The target is the ribonuclease VapC from the Bacteroidota/Chlorobiota group: MSGRDVLLDTNAVLYLLGGRIQFETLPAGVFHISCITEMELLSYPKLKKTEEQAILRFLKEVDIIDLNSEVRSLAVTLRRRYSLRLPDAIIAATSIVRTAPLVTFDKRLMKIEGLQVVRLPLSTRRLI

The starting binder is a nanobody: QVQLQESGGGSVQPGGSLTLSCAASGYTQVPLTMGWFRQAPGKENEGVAAIVAYDLSTTYADSVKGRFTISRDNAKDTVYLRMNSLKPEDTAIYYCASKSVNLRRGESYYYWGQGTQVTVSS

A model of the two together, with the target as the first chain:
Amino acid sequence: MSGRDVLLDTNAVLYLLGGRIQFETLPAGVFHISCITEMELLSYPKLKKTEEQAILRFLKEVDIIDLNSEVRSLAVTLRRRYSLRLPDAIIAATSIVRTAPLVTFDKRLMKIEGLQVVRLPLSTRRLI
Amino acid sequence: QVQLQESGGGSVQPGGSLTLSCAASGYTQVPLTMGWFRQAPGKENEGVAAIVAYDLSTTYADSVKGRFTISRDNAKDTVYLRMNSLKPEDTAIYYCASKSVNLRRGESYYYWGQGTQVTVSS
């Protein structure tokens, strides 16, 4: 394996599973998600069985990063400074603390000082 | 490792209907998309319809929109192509296809079935 650690935010995961991100455009490396992303994916209201099965298969193939005190402290700061929702603040803080560039499409996160963002094109769904 | 098995092909008169099935087995990766391609004699492969494994959203070639419907059995790894208002130009070998990925290895996998013949003629 070569490349670097990257963190996917919740929407990036959904875009990958939904065919809006082409897998081949992702950087090579180890894929991570915050435990907040795991919770958001599995707690979606009216989650269908097919969606849950796809999420569970995906979760087996990524590393999940838990909260610690450093992430919590930074998330509080980021939320106040950038007016973020708490999940977004935690995900951004996790990216910074772990030095894992964040795959995101949220323009608010892109403005955070110290956050390295991986920018990818969104595509229309394809026939394969 | 993954096997795709098509069924449901056959001969029909113009205006008729057929339903193709594709049973999938053996997945060890994250499935992304399943769908159908077709190849008529002397022509290139043409994408016909696709369904996203995660949310079941669908995409169709313009030539079949409104006539063909792709669907997936929620309880099975089986994809269907319901073909209505068939025309002679729909005559082709129809192939089930699938894309999956392994994120830890960074690999994409493409699978194809053996094909099933659909013939539309008077």

The site combines hydrophobic helical residues of the target, including L17, F23, I55 and F58, with charged neighbours and a tail bearing R125, L127 and I128. Initially, binder L32 in CDR1 meets target L17, binder Y54 in CDR2 lies against target L17 and I55, and binder L103 in CDR3 rests on target F23, F31 and F58. Numbering is sequential along each chain, not by an antibody scheme. All structures and binding outcomes here are computed, not measured.

Round 1 introduces V52I/R104K/S108P, under which the interface is predicted to become stronger. In CDR3, position 108 trades a hydrogen bond to target E24 for packing against target F23 and L26, which suit proline's nonpolar ring. Lysine at 104 keeps target E61 but loses arginine's hydrogen bonds and its salt bridge to target D63, while CDR2 position 52 stays on target G18. The new packing may outweigh the polar losses. This variant becomes the incumbent, the best design so far and the base for further swaps.

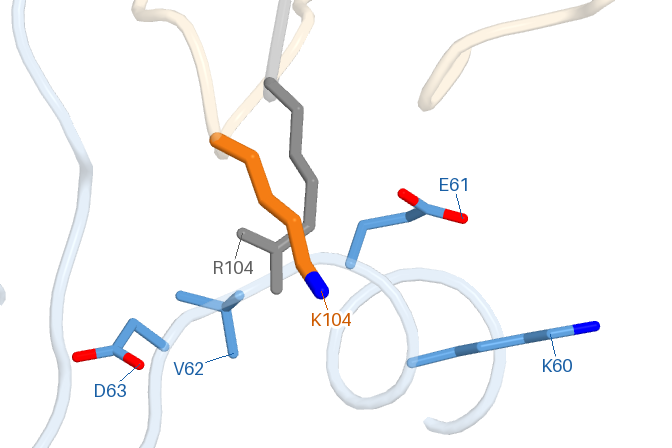
R104K beside target K60, E61, V62 and D63, with the old side chain gray, the new one orange and target residues blue. Each close-up shows one of several predicted models, with close polar atoms joined by dashes; the description keeps to bonds found in a majority of the models.

After L32I/Y54T/L103F in round 2, the binder is expected to bind far more loosely, so the incumbent stays. The small threonine at 54 gains hydrogen bonds involving backbone but no longer reaches target I55. Phenylalanine at 103 reaches target L16 but loses target E61 and a backbone hydrogen bond to target F31, perhaps because its bulk shifts the loop. Binder position 32 lets go of target F23.

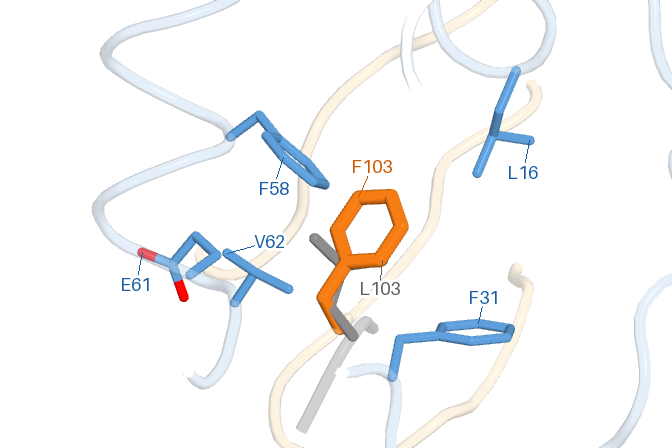
L103F among target L16, F31, F58, E61 and V62.

In round 3, the predicted effect of S98L/S100T/G106A on binding is a large reduction. Both CDR3 serines only graze the target, but binder G106 makes a backbone hydrogen bond with target G29 that alanine lacks. Glycine permits backbone angles that other residues resist, and this loop may need them.

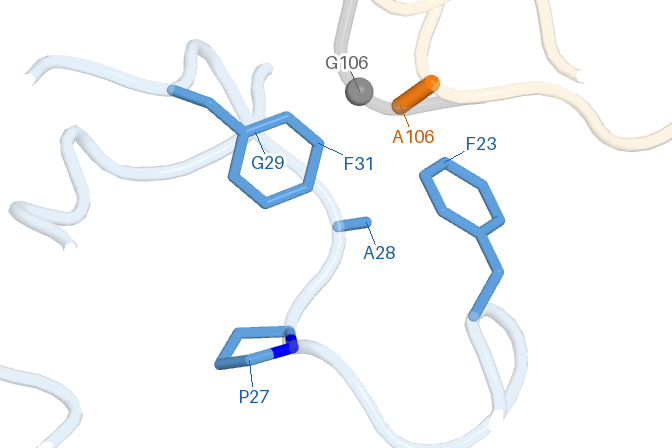
G106A near target F23, P27, A28, G29 and F31.

For T28V/Y109F/Y110R in round 4, the model expects binding to fall sharply. The variant cannot be placed reliably, so its contacts are unknown. In the incumbent, binder T28 in CDR1 has no stable partner, while in CDR3 Y109 brushes target F23 and Y110 packs against it. A charge beside that ring may be unfavorable.

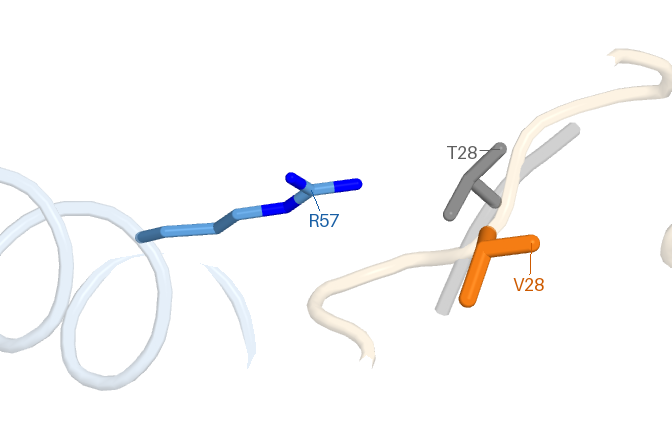
T28V near target R57, with the variant laid onto the incumbent's pose.

Round 5's S57D/Y110G variant is modelled as about as good a binder as the incumbent. The CDR2 aspartate forms a salt bridge with target R125, while glycine at 110 gives up most of the contact with target F23. Gain and loss may cancel, and neither swap is kept.

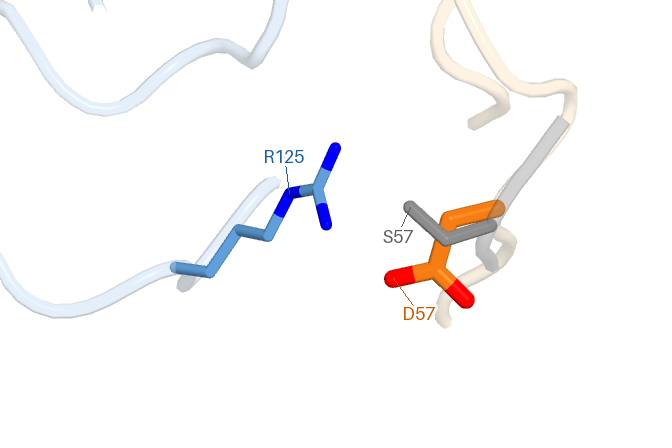
S57D beside target R125.

Under T28G/L32I in round 6, the computed interface becomes stronger, and both CDR1 swaps enter the incumbent. Binder I32 keeps target L16 and L17 but drops target F23, G28 grazes target E61, and binder Y110 picks up target I128. These contacts do not clearly explain the gain. Since L32I also appears in round 2, that loss more likely comes from Y54T or L103F.

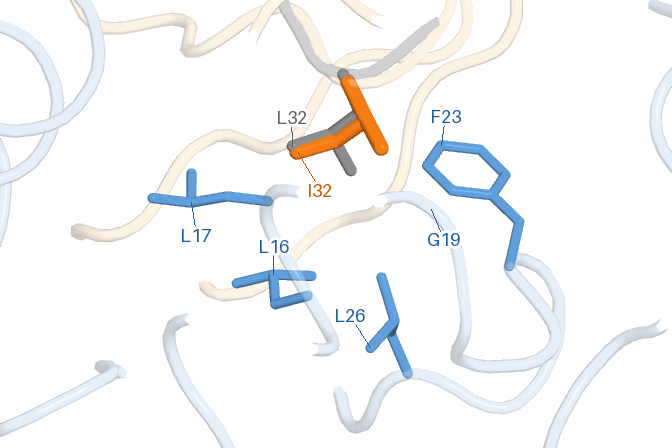
L32I among target L16, L17, G19, F23 and L26.

After I52L/Y54I in round 7, the binder is predicted to bind more loosely. Leucine at 52 adds contacts with target R125 and L127, but isoleucine at 54 loses target I55, as threonine does. Hydrophobicity alone may be insufficient at 54 without the reach of a ring.

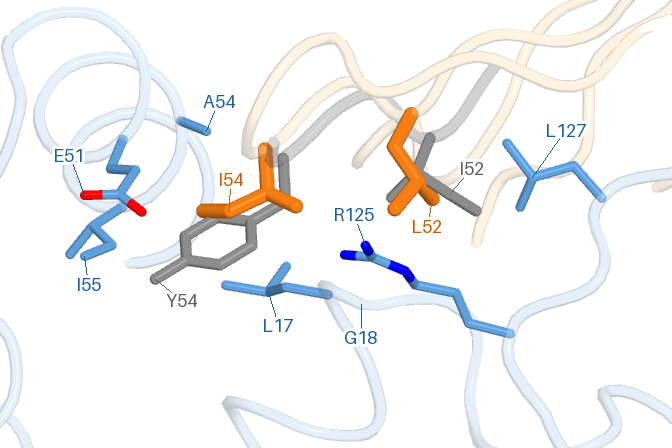
Y54I and I52L with target L17, G18, I55, R125 and L127.

The modelled effect of G35M/L56F/L103E in round 8 is a large reduction in binding, with no dependable pose. In the incumbent, binder G35 skims target I128 and binder L56 lies on target T50. L103E is a natural suspect, since it would put a carboxylate against target F31 and F58 and near the acidic target E61, but the two enlarged side chains could also interfere.

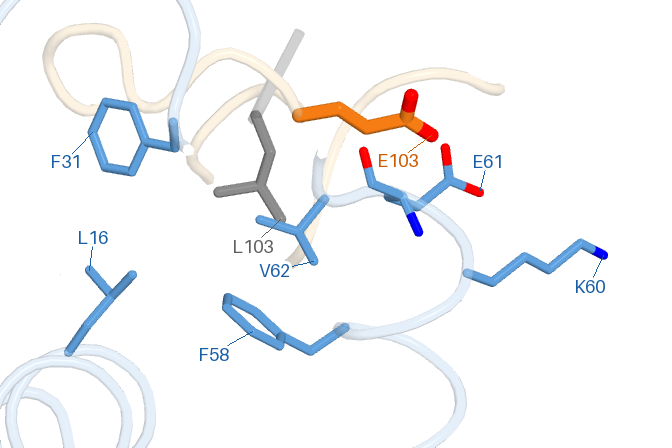
L103E overlaid on the incumbent's pose, near target F31, F58, E61 and V62.

For I32V/L56V/R105Y in round 9, the model expects a steep fall in binding. Valine at 32, one carbon smaller, leaves target L16 and L17 for target F23. Binder position 56 still meets target T50, and CDR3 position 105 remains peripheral, so losing the leucine pair is a plausible cause.

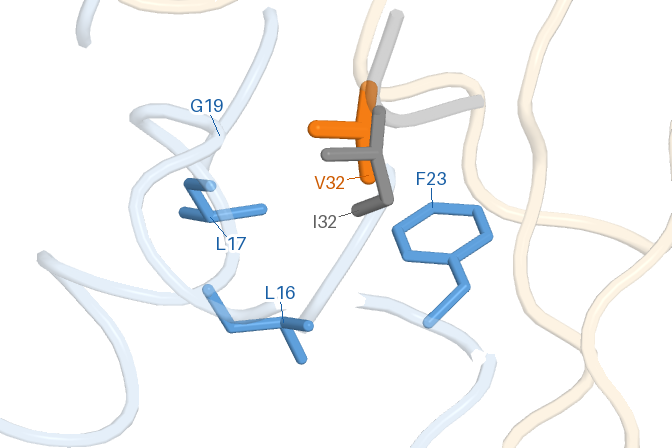
I32V beside target L16, L17, G19 and F23.

The P31L/S98T variant of round 10 is predicted to bind about as well as the incumbent and is not adopted. CDR1 position 31 loses its packing against target R57, while binder position 98 still only brushes target I128. The proline's contact seems dispensable.

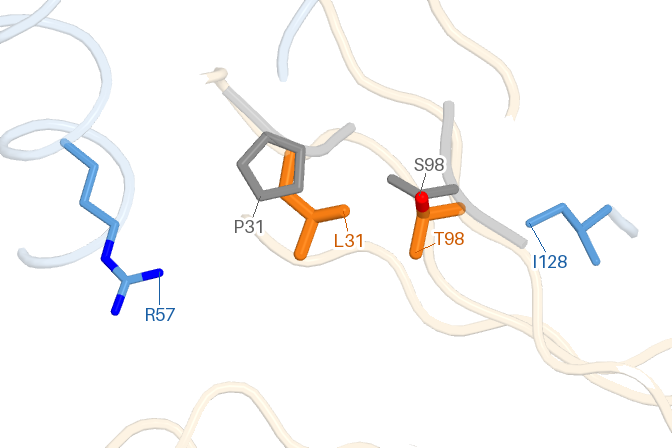
P31L and S98T with target R57 and I128.

Under I32V/A97M/V101M in round 11, the interface is expected to weaken. In CDR3, the long methionine at 101 spreads from target F23 to L16, L26 and F31, whereas position 97 loses target I128. Valine at 32 again abandons target L16 and L17, and the extra packing at 101 apparently cannot repay the losses.

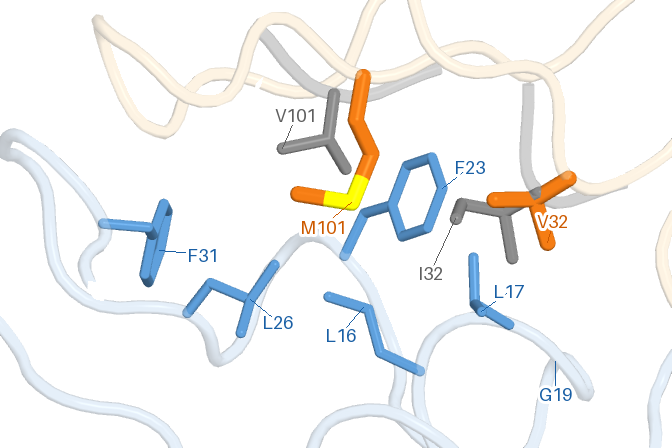
V101M and I32V among target L16, L17, F23, L26 and F31.

After I32F/T33S/Y54D in round 12, modelled binding is far looser, and no trustworthy pose emerges. Phenylalanine at 32 may crowd target L16 and L17, and aspartate at 54 would replace a packed ring with a negative charge near target E51. Binder T33 has only a glancing contact with target I128 to lose.

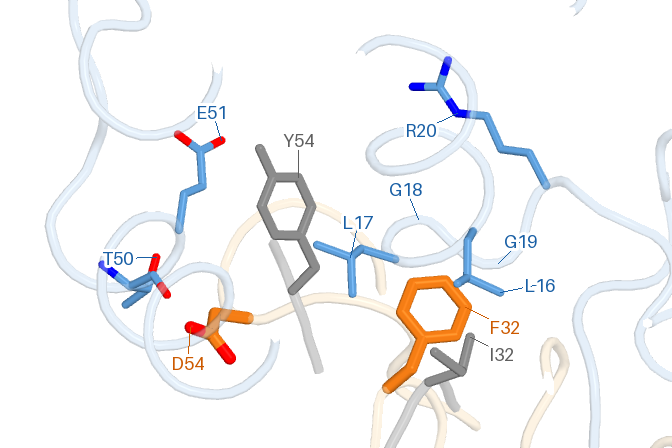
Y54D and I32F laid onto the incumbent's pose, near target L16, L17, G18 and E51.

In round 13, the computed effect of A53G/L103I/Y110D is a large reduction in binding. Isoleucine at 103 keeps all of leucine's partners, and CDR2 position 53 stays marginal. Aspartate at 110 loses target I128, and binder T59 and A97 lose target L127 and I128, respectively. A looser hold on the tail may contribute, though the contacts do not explain so large a drop.

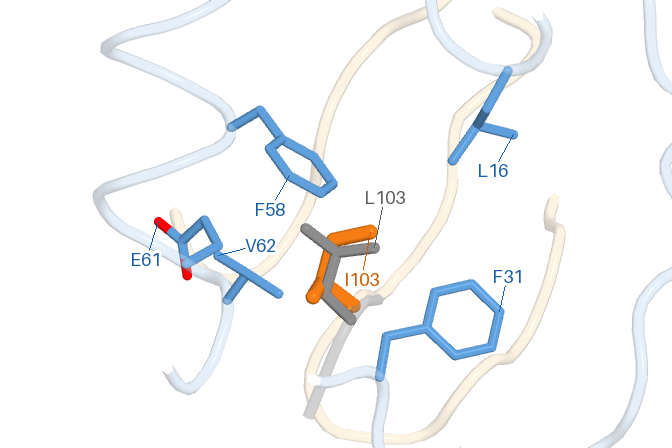
L103I among target L16, F31, F58, E61 and V62.

For I52H/R105Y/Y110W in round 14, the model expects binding to fall a long way. The more polar histidine at 52 loses target G18, the bulky tryptophan at 110 loses target I128, and position 105 stays at the edge. Binder I32 also slips off target L17, and binder T59 off the tail, suggesting a disturbance beyond the swapped sites.

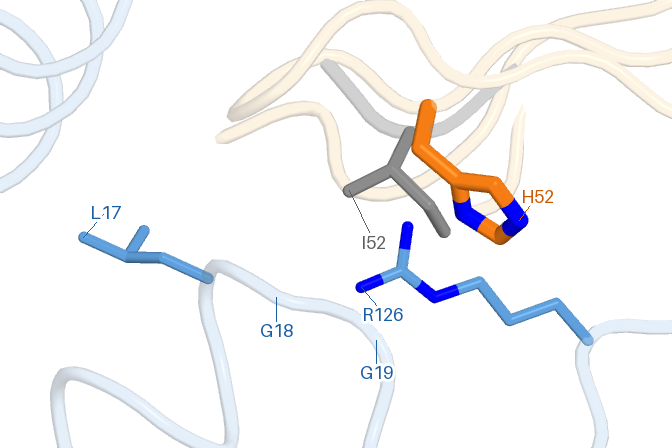
I52H near target L17, G18, G19 and R126.

Round 15's K99Y/V101Y/P108L variant is predicted to be a far worse binder than the incumbent, and its placement is uncertain. All three original CDR3 residues lean on target F23, so enlarging them together may overfill the space around that ring.

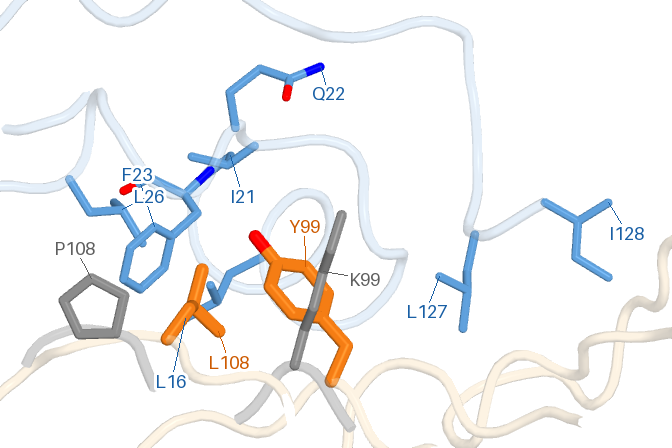
P108L and K99Y overlaid on the incumbent's pose, near target F23, L26, L127 and I128.

Under P31T/Y54W/Y110F in round 16, the modelled interface becomes neither clearly stronger nor weaker, and the incumbent stands. Tryptophan at 54 retains target L17, E51 and I55 while exchanging target A54 for L14. Phenylalanine at 110 holds target I128 without a hydroxyl, and position 31 again loses target R57. These ring replacements appear tolerated.

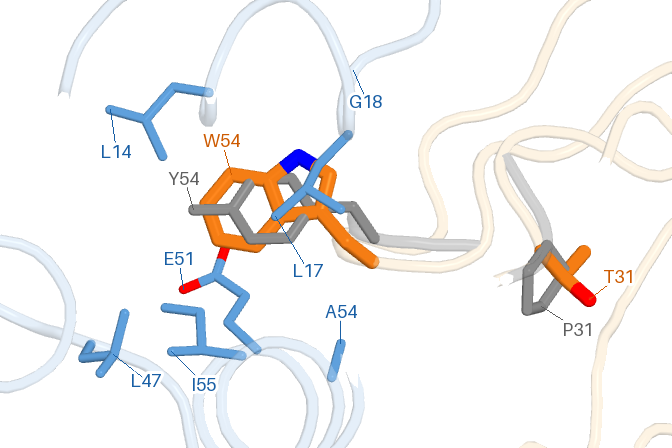
Y54W and P31T with target L14, L17, E51, A54 and I55.

After A53L/Y54F/A97E in round 17, the binder is expected to bind tighter, and all three swaps are kept. Phenylalanine at 54 preserves tyrosine's contacts and adds target G18, so shedding the hydroxyl may suit this largely nonpolar patch. Binder L53 only grazes target T50, and E97 loses alanine's contact with target I128. Binder I52 gains target L127 and binder S57 a hydrogen bond to target R125, so the benefit may be spread across CDR2.

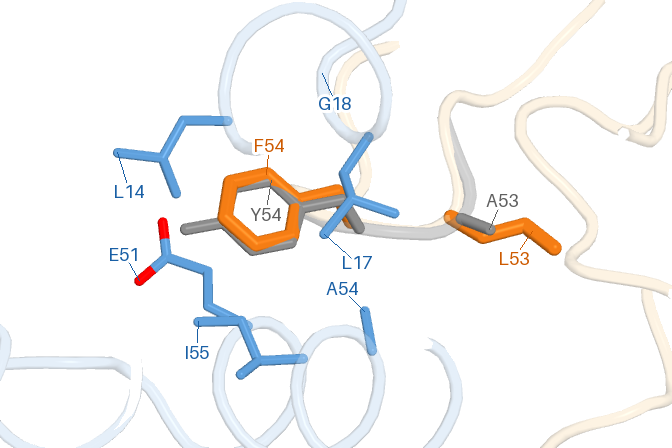
Y54F and A53L among target L14, L17, G18, E51, A54 and I55.

The best design overall carries T28G/L32I/V52I/A53L/Y54F/A97E/R104K/S108P. Its interface is confidently modelled, and it is predicted to bind far better than the start.

Its sequence is: QVQLQESGGGSVQPGGSLTLSCAASGYGQVPITMGWFRQAPGKENEGVAAIILFDLSTTYADSVKGRFTISRDNAKDTVYLRMNSLKPEDTAIYYCESKSVNLKRGEPYYYWGQGTQVTVSS

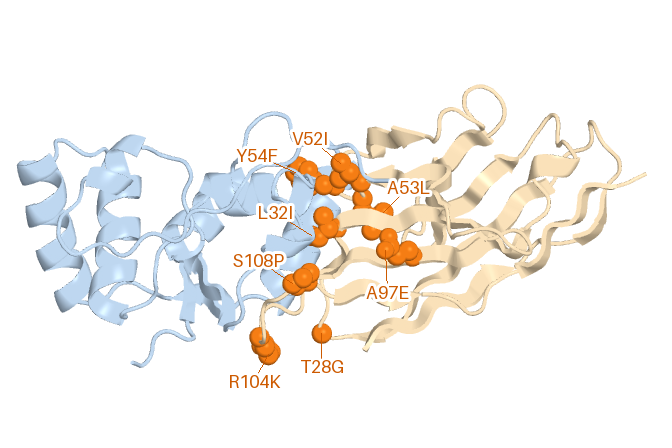
The whole final complex, with the target pale blue, the binder pale orange and side chains that differ from the start as orange spheres.

Against this target, the predictions favor well-fitted hydrophobic contacts from all three binder loops, though each preference is inferred from grouped swaps. In CDR1, they favor isoleucine or leucine at 32 against target L16 and L17. In CDR2, they favor an aliphatic residue at 52 and an aromatic ring at 54 that reaches target I55, with binder D55 and S57 as polar partners for target R125. In CDR3, they favor leucine at 103 on target F31 and F58, glycine at 106 for backbone pairing with target G29, and proline at 108 on target F23 and L26. Tyrosine or phenylalanine suits binder position 110, and position 31 seems permissive.

The predictions disfavor valine at binder position 32, nonaromatic residues at 54, charges at 103 or 110, and several enlarged side chains around target F23 at once. Added contacts are a poor guide when the same variant gives up packing that already fits.